# Minibinder mutants against a Leuconostoc ImmA/IrrE family metallo-endopeptidase

The target was an ImmA/IrrE family metallo-endopeptidase from Leuconostoc, or possibly one domain of it.

Target sequence: MKKIKVGGIDYELIAKENLEDKNESVWGFVEYESSKIYVRSNISRQKKLQTVIHESLHAMLHESGLDNYANDEKIVTPLSNMLHQFLKDNPSLLNELKQ

Starting binder sequence: SKQEQELELMDAMKRAAEKGDPSLERFLESEEFARRSANLPGLFIDALYRNAGNGEEAERVLDDENFDNPRIKRFFFRILFDTAQIMANADLDL

Predicted starting complex, target first:
Amino acid sequence: MKKIKVGGIDYELIAKENLEDKNESVWGFVEYESSKIYVRSNISRQKKLQTVIHESLHAMLHESGLDNYANDEKIVTPLSNMLHQFLKDNPSLLNELKQ
Amino acid sequence: SKQEQELELMDAMKRAAEKGDPSLERFLESEEFARRSANLPGLFIDALYRNAGNGEEAERVLDDENFDNPRIKRFFFRILFDTAQIMANADLDL
């Protein structure tokens, strides 16, 4: 079982073919109540990482009681893209934060 | 002005760290973080403007009174920490 820790909660990472949410094909989604992050199988590792960061940010905001932000893709998409890019561009910072 | 913003950011991150994560607090006090975070507030603002798709969405996020809330600022630095953990440790051989 693959896991990541989000806001002190262990979320299960689940890969699925033909992943859908609300009858739309998606690259990923998160279920807060079951602590699960689904990611579409058969995409590149880089795309999986981008997807997991995106879905994890939904969960981080939810677990902090900030559902107004957690459920707003106009906030989550740019913030997750910025976080991914910033840490990718600053590997020494990433190494210091990874404890 | 940028330096003042960086100092305020560092102070907010230190206050947030005091509540929860000693390793985060130690890192936030380091010279390495100070050098690497010098332009972080500007990069964050620029990323919001670029990725929101229009200036109205970025301004809504920035002008939201909750964004100036110390709880939100403390939470932002927790998000950065948790994202770094995912990037470093997540097993993506799914």

All structures and outcomes were computed predictions, not laboratory measurements.

## 1. Asn51→His/Glu57→Gly/Asp91→Trp

Put simply, these edits were predicted to make the binder stick less tightly, so the start remained the running best. The mutant could not be placed reliably. Losing binder Asp91's salt bridge to target Lys2 may have mattered, as may putting flexible glycine in helix 5.

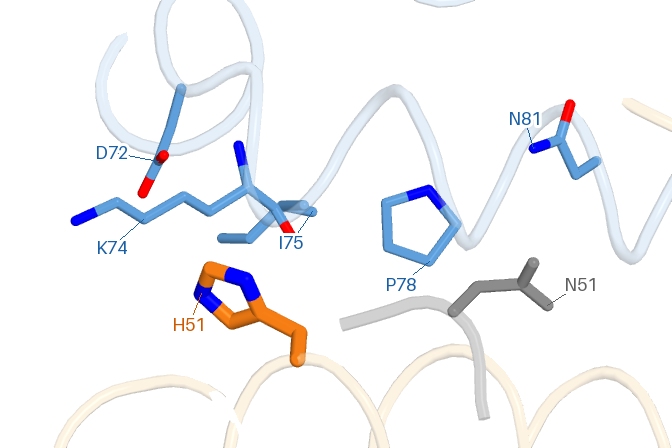
Asn51→His, overlaid on the earlier pose near target Pro78 and Asn81, with the old side chain gray, the new one orange and target residues blue. In every panel, a dashed line is a polar contact in that particular model; the text goes by what most predictions agree on, which may be fewer bonds.

## 2. Asn51→Met/Ala84→Lys

Bearing these substitutions, the binder was predicted to bind far less strongly, and its position was uncertain. Ala84, in binder helix 6, had rested against target Leu87 and Leu97, a nonpolar site probably ill suited to a long, charged lysine.

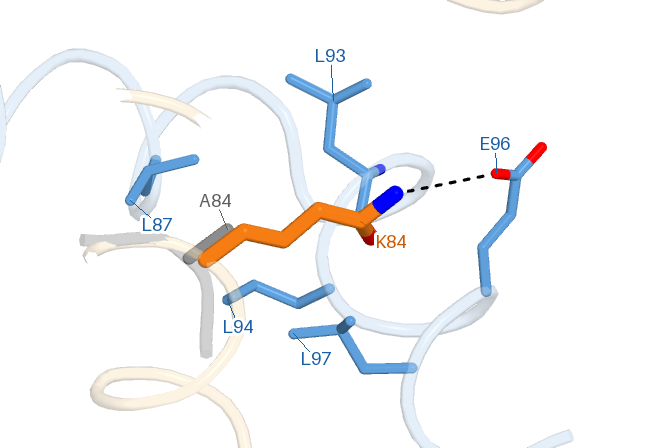
Ala84→Lys with target Leu87, Leu93 and Leu97.

## 3. Ala84→Leu/Ile86→Met

Taken together, these edits appeared to disfavor predicted binding strongly. No dependable complex emerged. Both kept nonpolar chemistry, suggesting a problem of shape: leucine may have crowded target Leu87, or methionine may have fitted target Ile4 less well than binder Ile86 had.

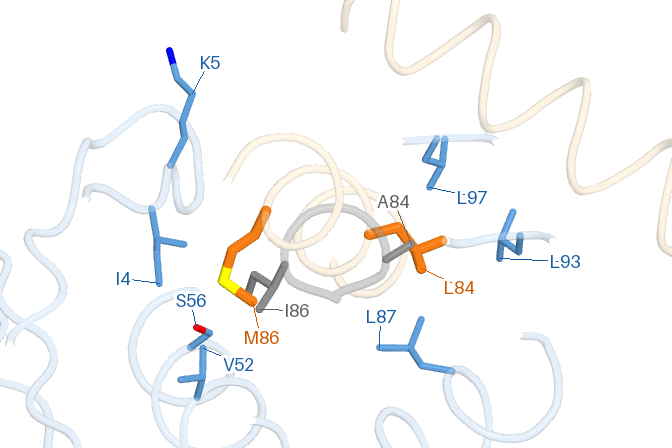
Ala84→Leu/Ile86→Met with target Ile4, Leu87 and Leu97.

## 4. Met87→Asp/Asp91→Gln

Relative to the running best, predicted affinity was greatly lowered, and the binding geometry was unresolved. Binder Met87 had sat among target Ile53, His84, Leu87, Lys88 and Leu94, where burying a carboxylate would probably be costly. Glutamine also removed the charge that had paired with target Lys2.

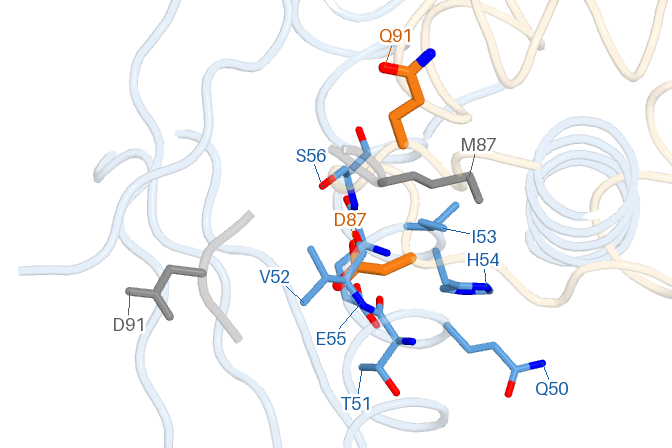
Met87→Asp/Asp91→Gln, overlaid on the earlier pose, with target Gln50 through Ser56.

## 5. Phe27→Trp/Leu80→Asp

In this mutant, the binder's modelled hold was much weaker, with no trustworthy placement. Binder Phe27 had touched target Leu93 and Glu96, while binder Leu80 had lain against target Leu83 and Leu87. A charge facing those two leucines was a plausible cause, although the larger tryptophan could have contributed.

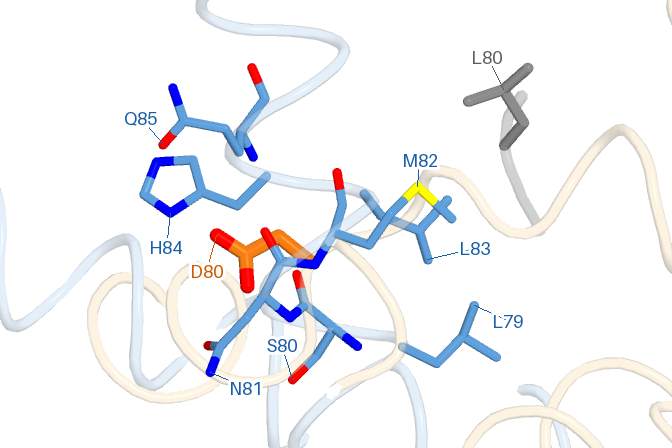
Leu80→Asp, overlaid on the earlier pose, with target Leu79 through Gln85.

## 6. Phe44→Met/Asp82→Ile/Gln85→Tyr

In short, these edits were predicted to make the binder stick far less tightly. Binder Phe44 had contacted target Leu79, and binder Asp82 and Gln85 had hydrogen-bonded to the target backbone at Gly7 and Leu97, respectively. Isoleucine's side chain cannot form such a bond, but the new complex was too uncertain to interpret.

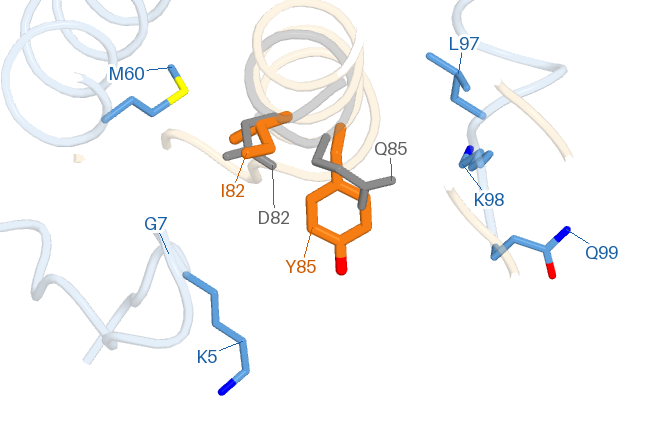
Asp82→Ile/Gln85→Tyr with target Gly7, Met60 and Leu97.

## 7. Glu6→Leu/Glu57→Leu

With these substitutions, the binder was predicted to bind far more strongly, and it became the running best. In binder helix 1, Glu6 had lacked a stable partner, whereas Leu6 met target Phe86 and Leu93, plausibly covering more hydrophobic surface. Binder residue 57 shifted from target Lys74 to Pro78, and binder Asn89 gained a hydrogen bond to the backbone of target Leu97.

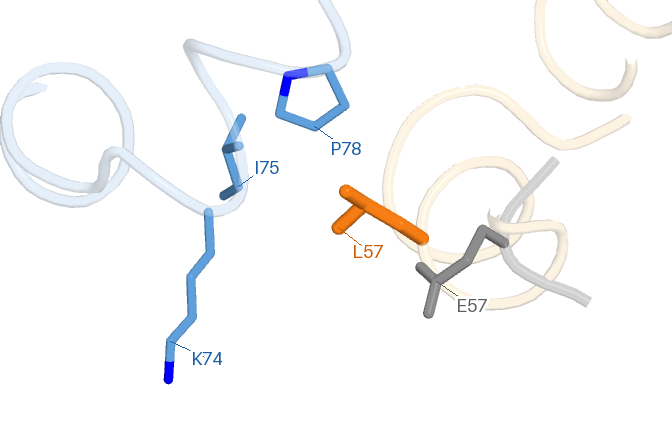
Glu57→Leu with target Lys74, Ile75 and Pro78, the old binder overlaid on the new pose.

## 8. Asp11→Ala/Leu57→Glu/Asp64→Ala

As a set, these edits appeared to favor predicted binding, and the mutant became the running best. Binder Ala11 kept contact with target Glu96 without aspartate's like charge, probably easing repulsion. Binder Ala64 settled against target Tyr69, whereas Asp64 had no consistent partner in mutant 7. The restored Glu57 only grazed target Lys74 and Pro78, suggesting that Leu57 had been dispensable.

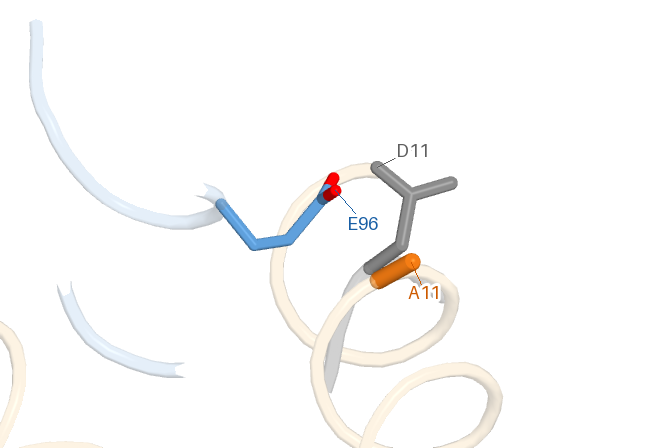
Asp11→Ala with target Glu96.

## 9. Met87→Phe/Asp91→Thr/Leu92→Ile

Against the running best, now mutant 8, computed affinity was lowered. Binder Phe87 retained methionine's partners and added target Lys88, and binder Ile92 still met target Leu49. Binder Thr91, however, lost the salt bridge to target Lys2, a possible cause that these combined edits did not isolate.

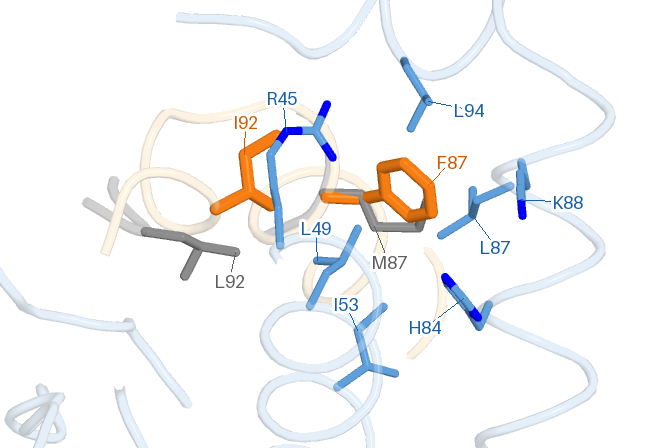
Met87→Phe/Leu92→Ile with target Leu49, Ile53, His84 and Leu87.

## 10. Leu43→Glu/Ile79→Tyr/Phe81→Leu

This mutant's predicted hold on the target was much weaker. Binder Tyr79 kept target Leu57, Met60 and Leu83 but lost target Leu79, perhaps because a bulky, polar-tipped ring suited that nonpolar surface poorly. Binder Leu81 still reached target Leu97, while binder residues 6 and 43 both lost touch with target Phe86.

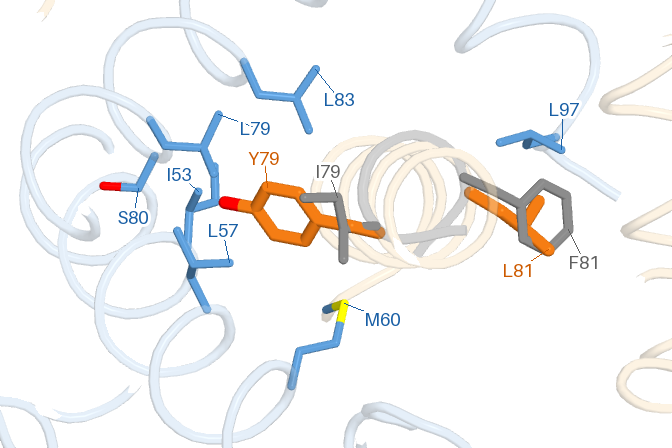
Ile79→Tyr/Phe81→Leu with target Leu57, Met60, Leu83 and Leu97.

## 11. Ala11→Tyr/Val61→Leu/Leu92→Gln

Put simply, these edits loosened the predicted binding. Binder Val61 had fitted against target Ile75, Pro78 and Leu79, whereas leucine merely brushed target Tyr69. Binder Tyr11 scarcely met target Glu96, and binder Gln92 gave up target Leu49. Poorer packing at any of these sites could have been responsible.

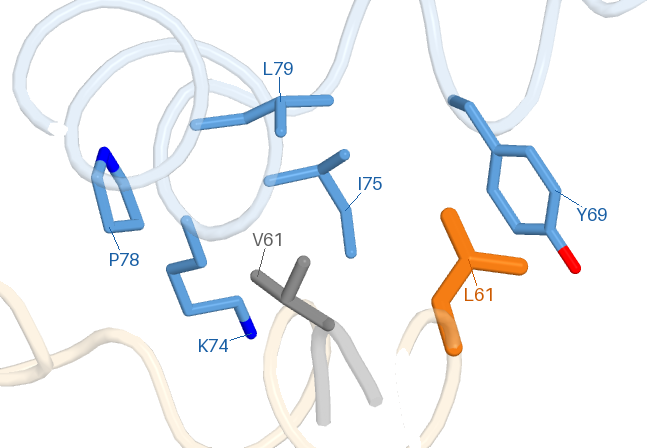
Val61→Leu with target Tyr69, Ile75, Pro78 and Leu79.

## 12. Leu80→Phe/Phe81→Ile/Asp93→Lys

Carrying these substitutions, the binder was predicted to bind far less strongly. Binder Phe80 added target Phe86 to its partners, but binder Ile81 hardly reached target Leu97. In the binder's tail, Lys93 lost the backbone hydrogen bond to target Lys2 and brought a possibly repulsive charge near that residue and target Arg45.

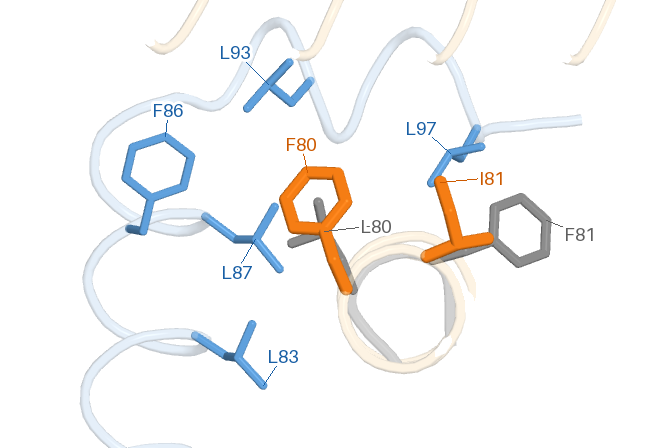
Leu80→Phe/Phe81→Ile with target Leu83, Phe86, Leu87 and Leu97.

## 13. Gln85→Tyr/Met87→Leu

Taken as a pair, these edits appeared strongly unfavorable to modelled binding. Binder Tyr85 traded contact with target Leu97 for a hydrogen bond to target Gln99. Leucine at binder position 87 lost target His84, suggesting that the longer, flexible methionine filled this site better.

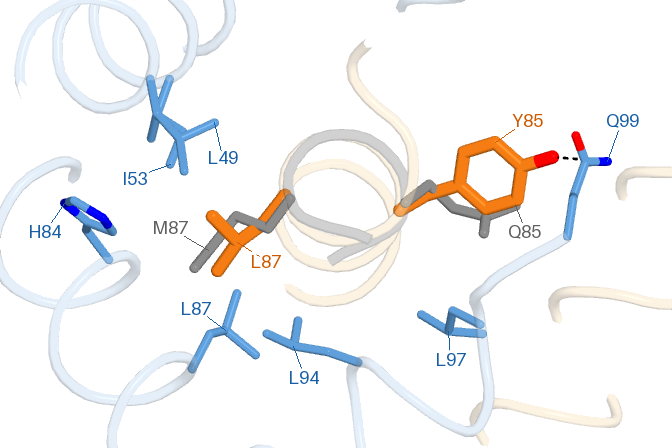
Gln85→Tyr/Met87→Leu with target Ile53, His84, Leu97 and Gln99.

## 14. Leu7→Lys/Lys14→Ser/Leu80→Ile

Relative to the running best, expected affinity was lowered. Binder Lys7 kept leucine's partners and added target Ser92. Binder Ser14, presumably too short, lost the hydrogen bond to the backbone of target Glu96, and binder Ile80 held target Leu83 but no longer Leu87.

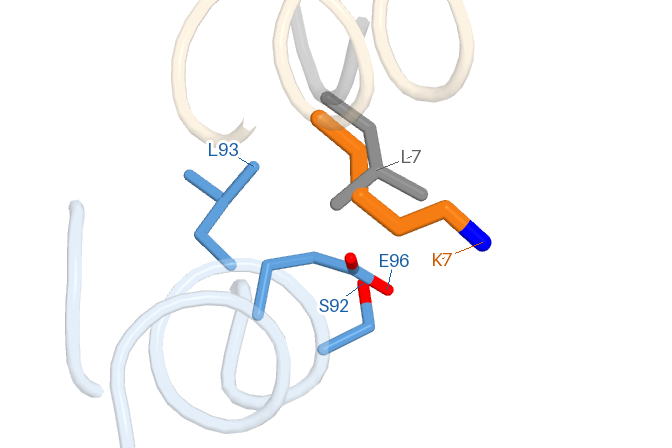
Leu7→Lys with target Ser92, Leu93 and Glu96.

## 15. Leu43→Val/Glu57→Tyr

In this mutant, the computed hold was weaker. Binder Val43 and Tyr57 made firmer contact with target Phe86 and Lys74, respectively, so their own contacts did not explain the result. Nearby, binder Arg60 and Val61 lost packing against target Lys74, Ile75 and Pro78.

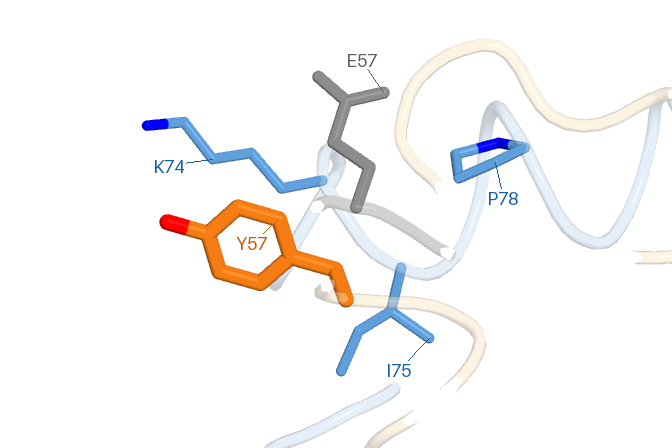
Glu57→Tyr with target Lys74, Ile75 and Pro78.

## 16. Ala64→Gly/Asp82→Leu

In plain terms, these edits were predicted to make the binder stick less tightly. Glycine removed the methyl group facing target Tyr69 and may have loosened binder helix 5. Binder Leu82 touched target Met60 just as aspartate had, so its added hydrophobicity brought no new partner.

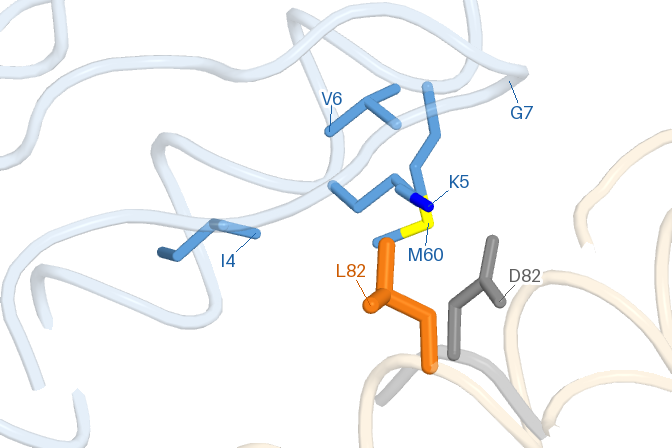
Asp82→Leu with target Gly7 and Met60.

## 17. Leu6→Met/Leu80→Gln

Bearing these substitutions, the binder was expected to bind far less strongly. Binder Met6 kept target Leu93 but lost Phe86, and binder Gln80 only skimmed target Leu83, Phe86 and Leu87. A polar amide was probably a poor match for this hydrophobic patch.

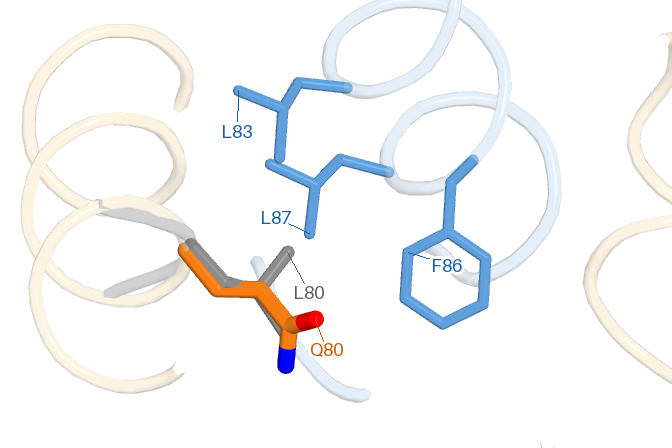
Leu80→Gln with target Leu83, Phe86 and Leu87.

## 18. Leu80→Ala/Phe81→Ser

Together, these edits appeared to disfavor predicted binding sharply. The shortened side chains made only glancing contact with target Leu83, Leu87 and Leu97, probably leaving that surface underfilled. New hydrogen bonds from binder Gln85 to the target backbone evidently did not compensate.

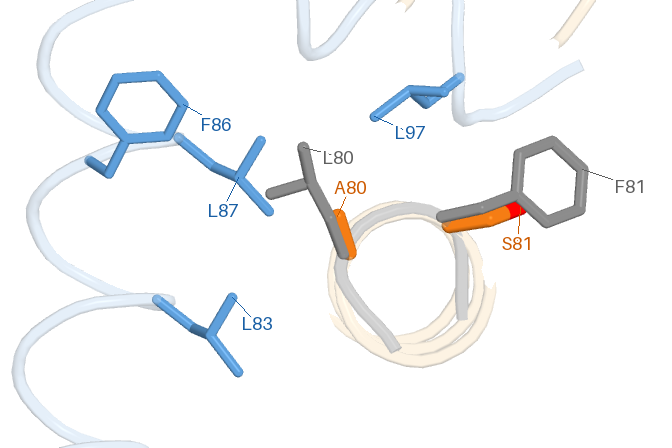
Leu80→Ala/Phe81→Ser with target Leu83, Leu87 and Leu97.

## 19. Ile72→Arg/Phe75→Ile

Compared with the running best, still mutant 8, predicted affinity was raised, and both edits were kept. Binder Ile72 had made no lasting contact, whereas arginine reached target Leu66 and Tyr69, plausibly through its greater length. Binder Ile75 retained target Ser64 and Leu66 but released Met60 and Leu61. Neither edit was tested alone.

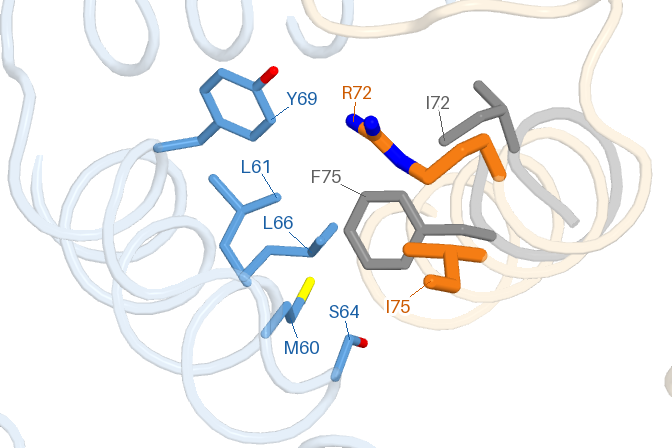
Ile72→Arg/Phe75→Ile with target Ser64, Leu66 and Tyr69.

## Overall best and preferences of the target

Mutant 19 was the overall best, with predicted binding far stronger than the start's. It carried Glu6→Leu/Asp11→Ala/Asp64→Ala/Ile72→Arg/Phe75→Ile, and its interface was modelled with confidence.

Final binder sequence: SKQEQLLELMAAMKRAAEKGDPSLERFLESEEFARRSANLPGLFIDALYRNAGNGEEAERVLDAENFDNPRRKRIFFRILFDTAQIMANADLDL

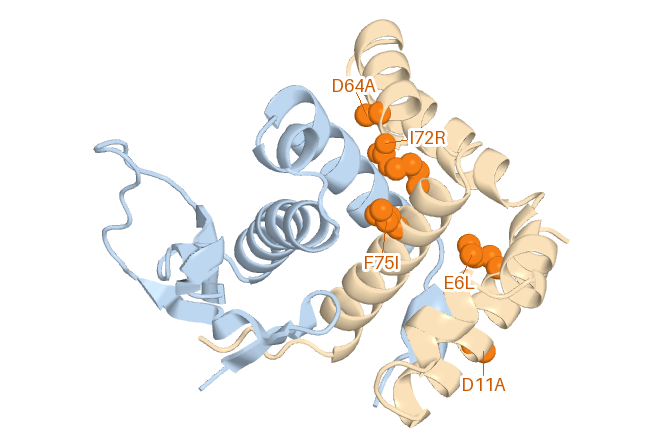
The final complex, with the target pale blue, the binder pale orange and side chains that differ from the start as orange spheres.

Because every mutant combined edits, preferences at single positions remained inferences. The predictions favored a nonpolar face on binder helix 6: Ile79 against target Leu57 and Met60, Leu80 and a small Ala84 against target Leu87, Phe81 against target Leu97, and Met87 against target Ile53 and His84.

Around that core, they favored binder Leu6 on target Phe86 and Leu93, a small neutral residue at binder position 11 beside target Glu96, compact Val61 and Ala64 in binder helix 5, and binder Arg72 with Ile75 near target Leu66. The favored polar links joined binder Lys14 and Asp82 to the target backbone, and binder Asp91 and Asp93 to target Lys2 and Arg45. The predictions disfavored mutants that put polar groups in the core, enlarged Ala84, reshaped Leu80 or Met87, shrank Phe81, or removed acidic residues from the binder's tail.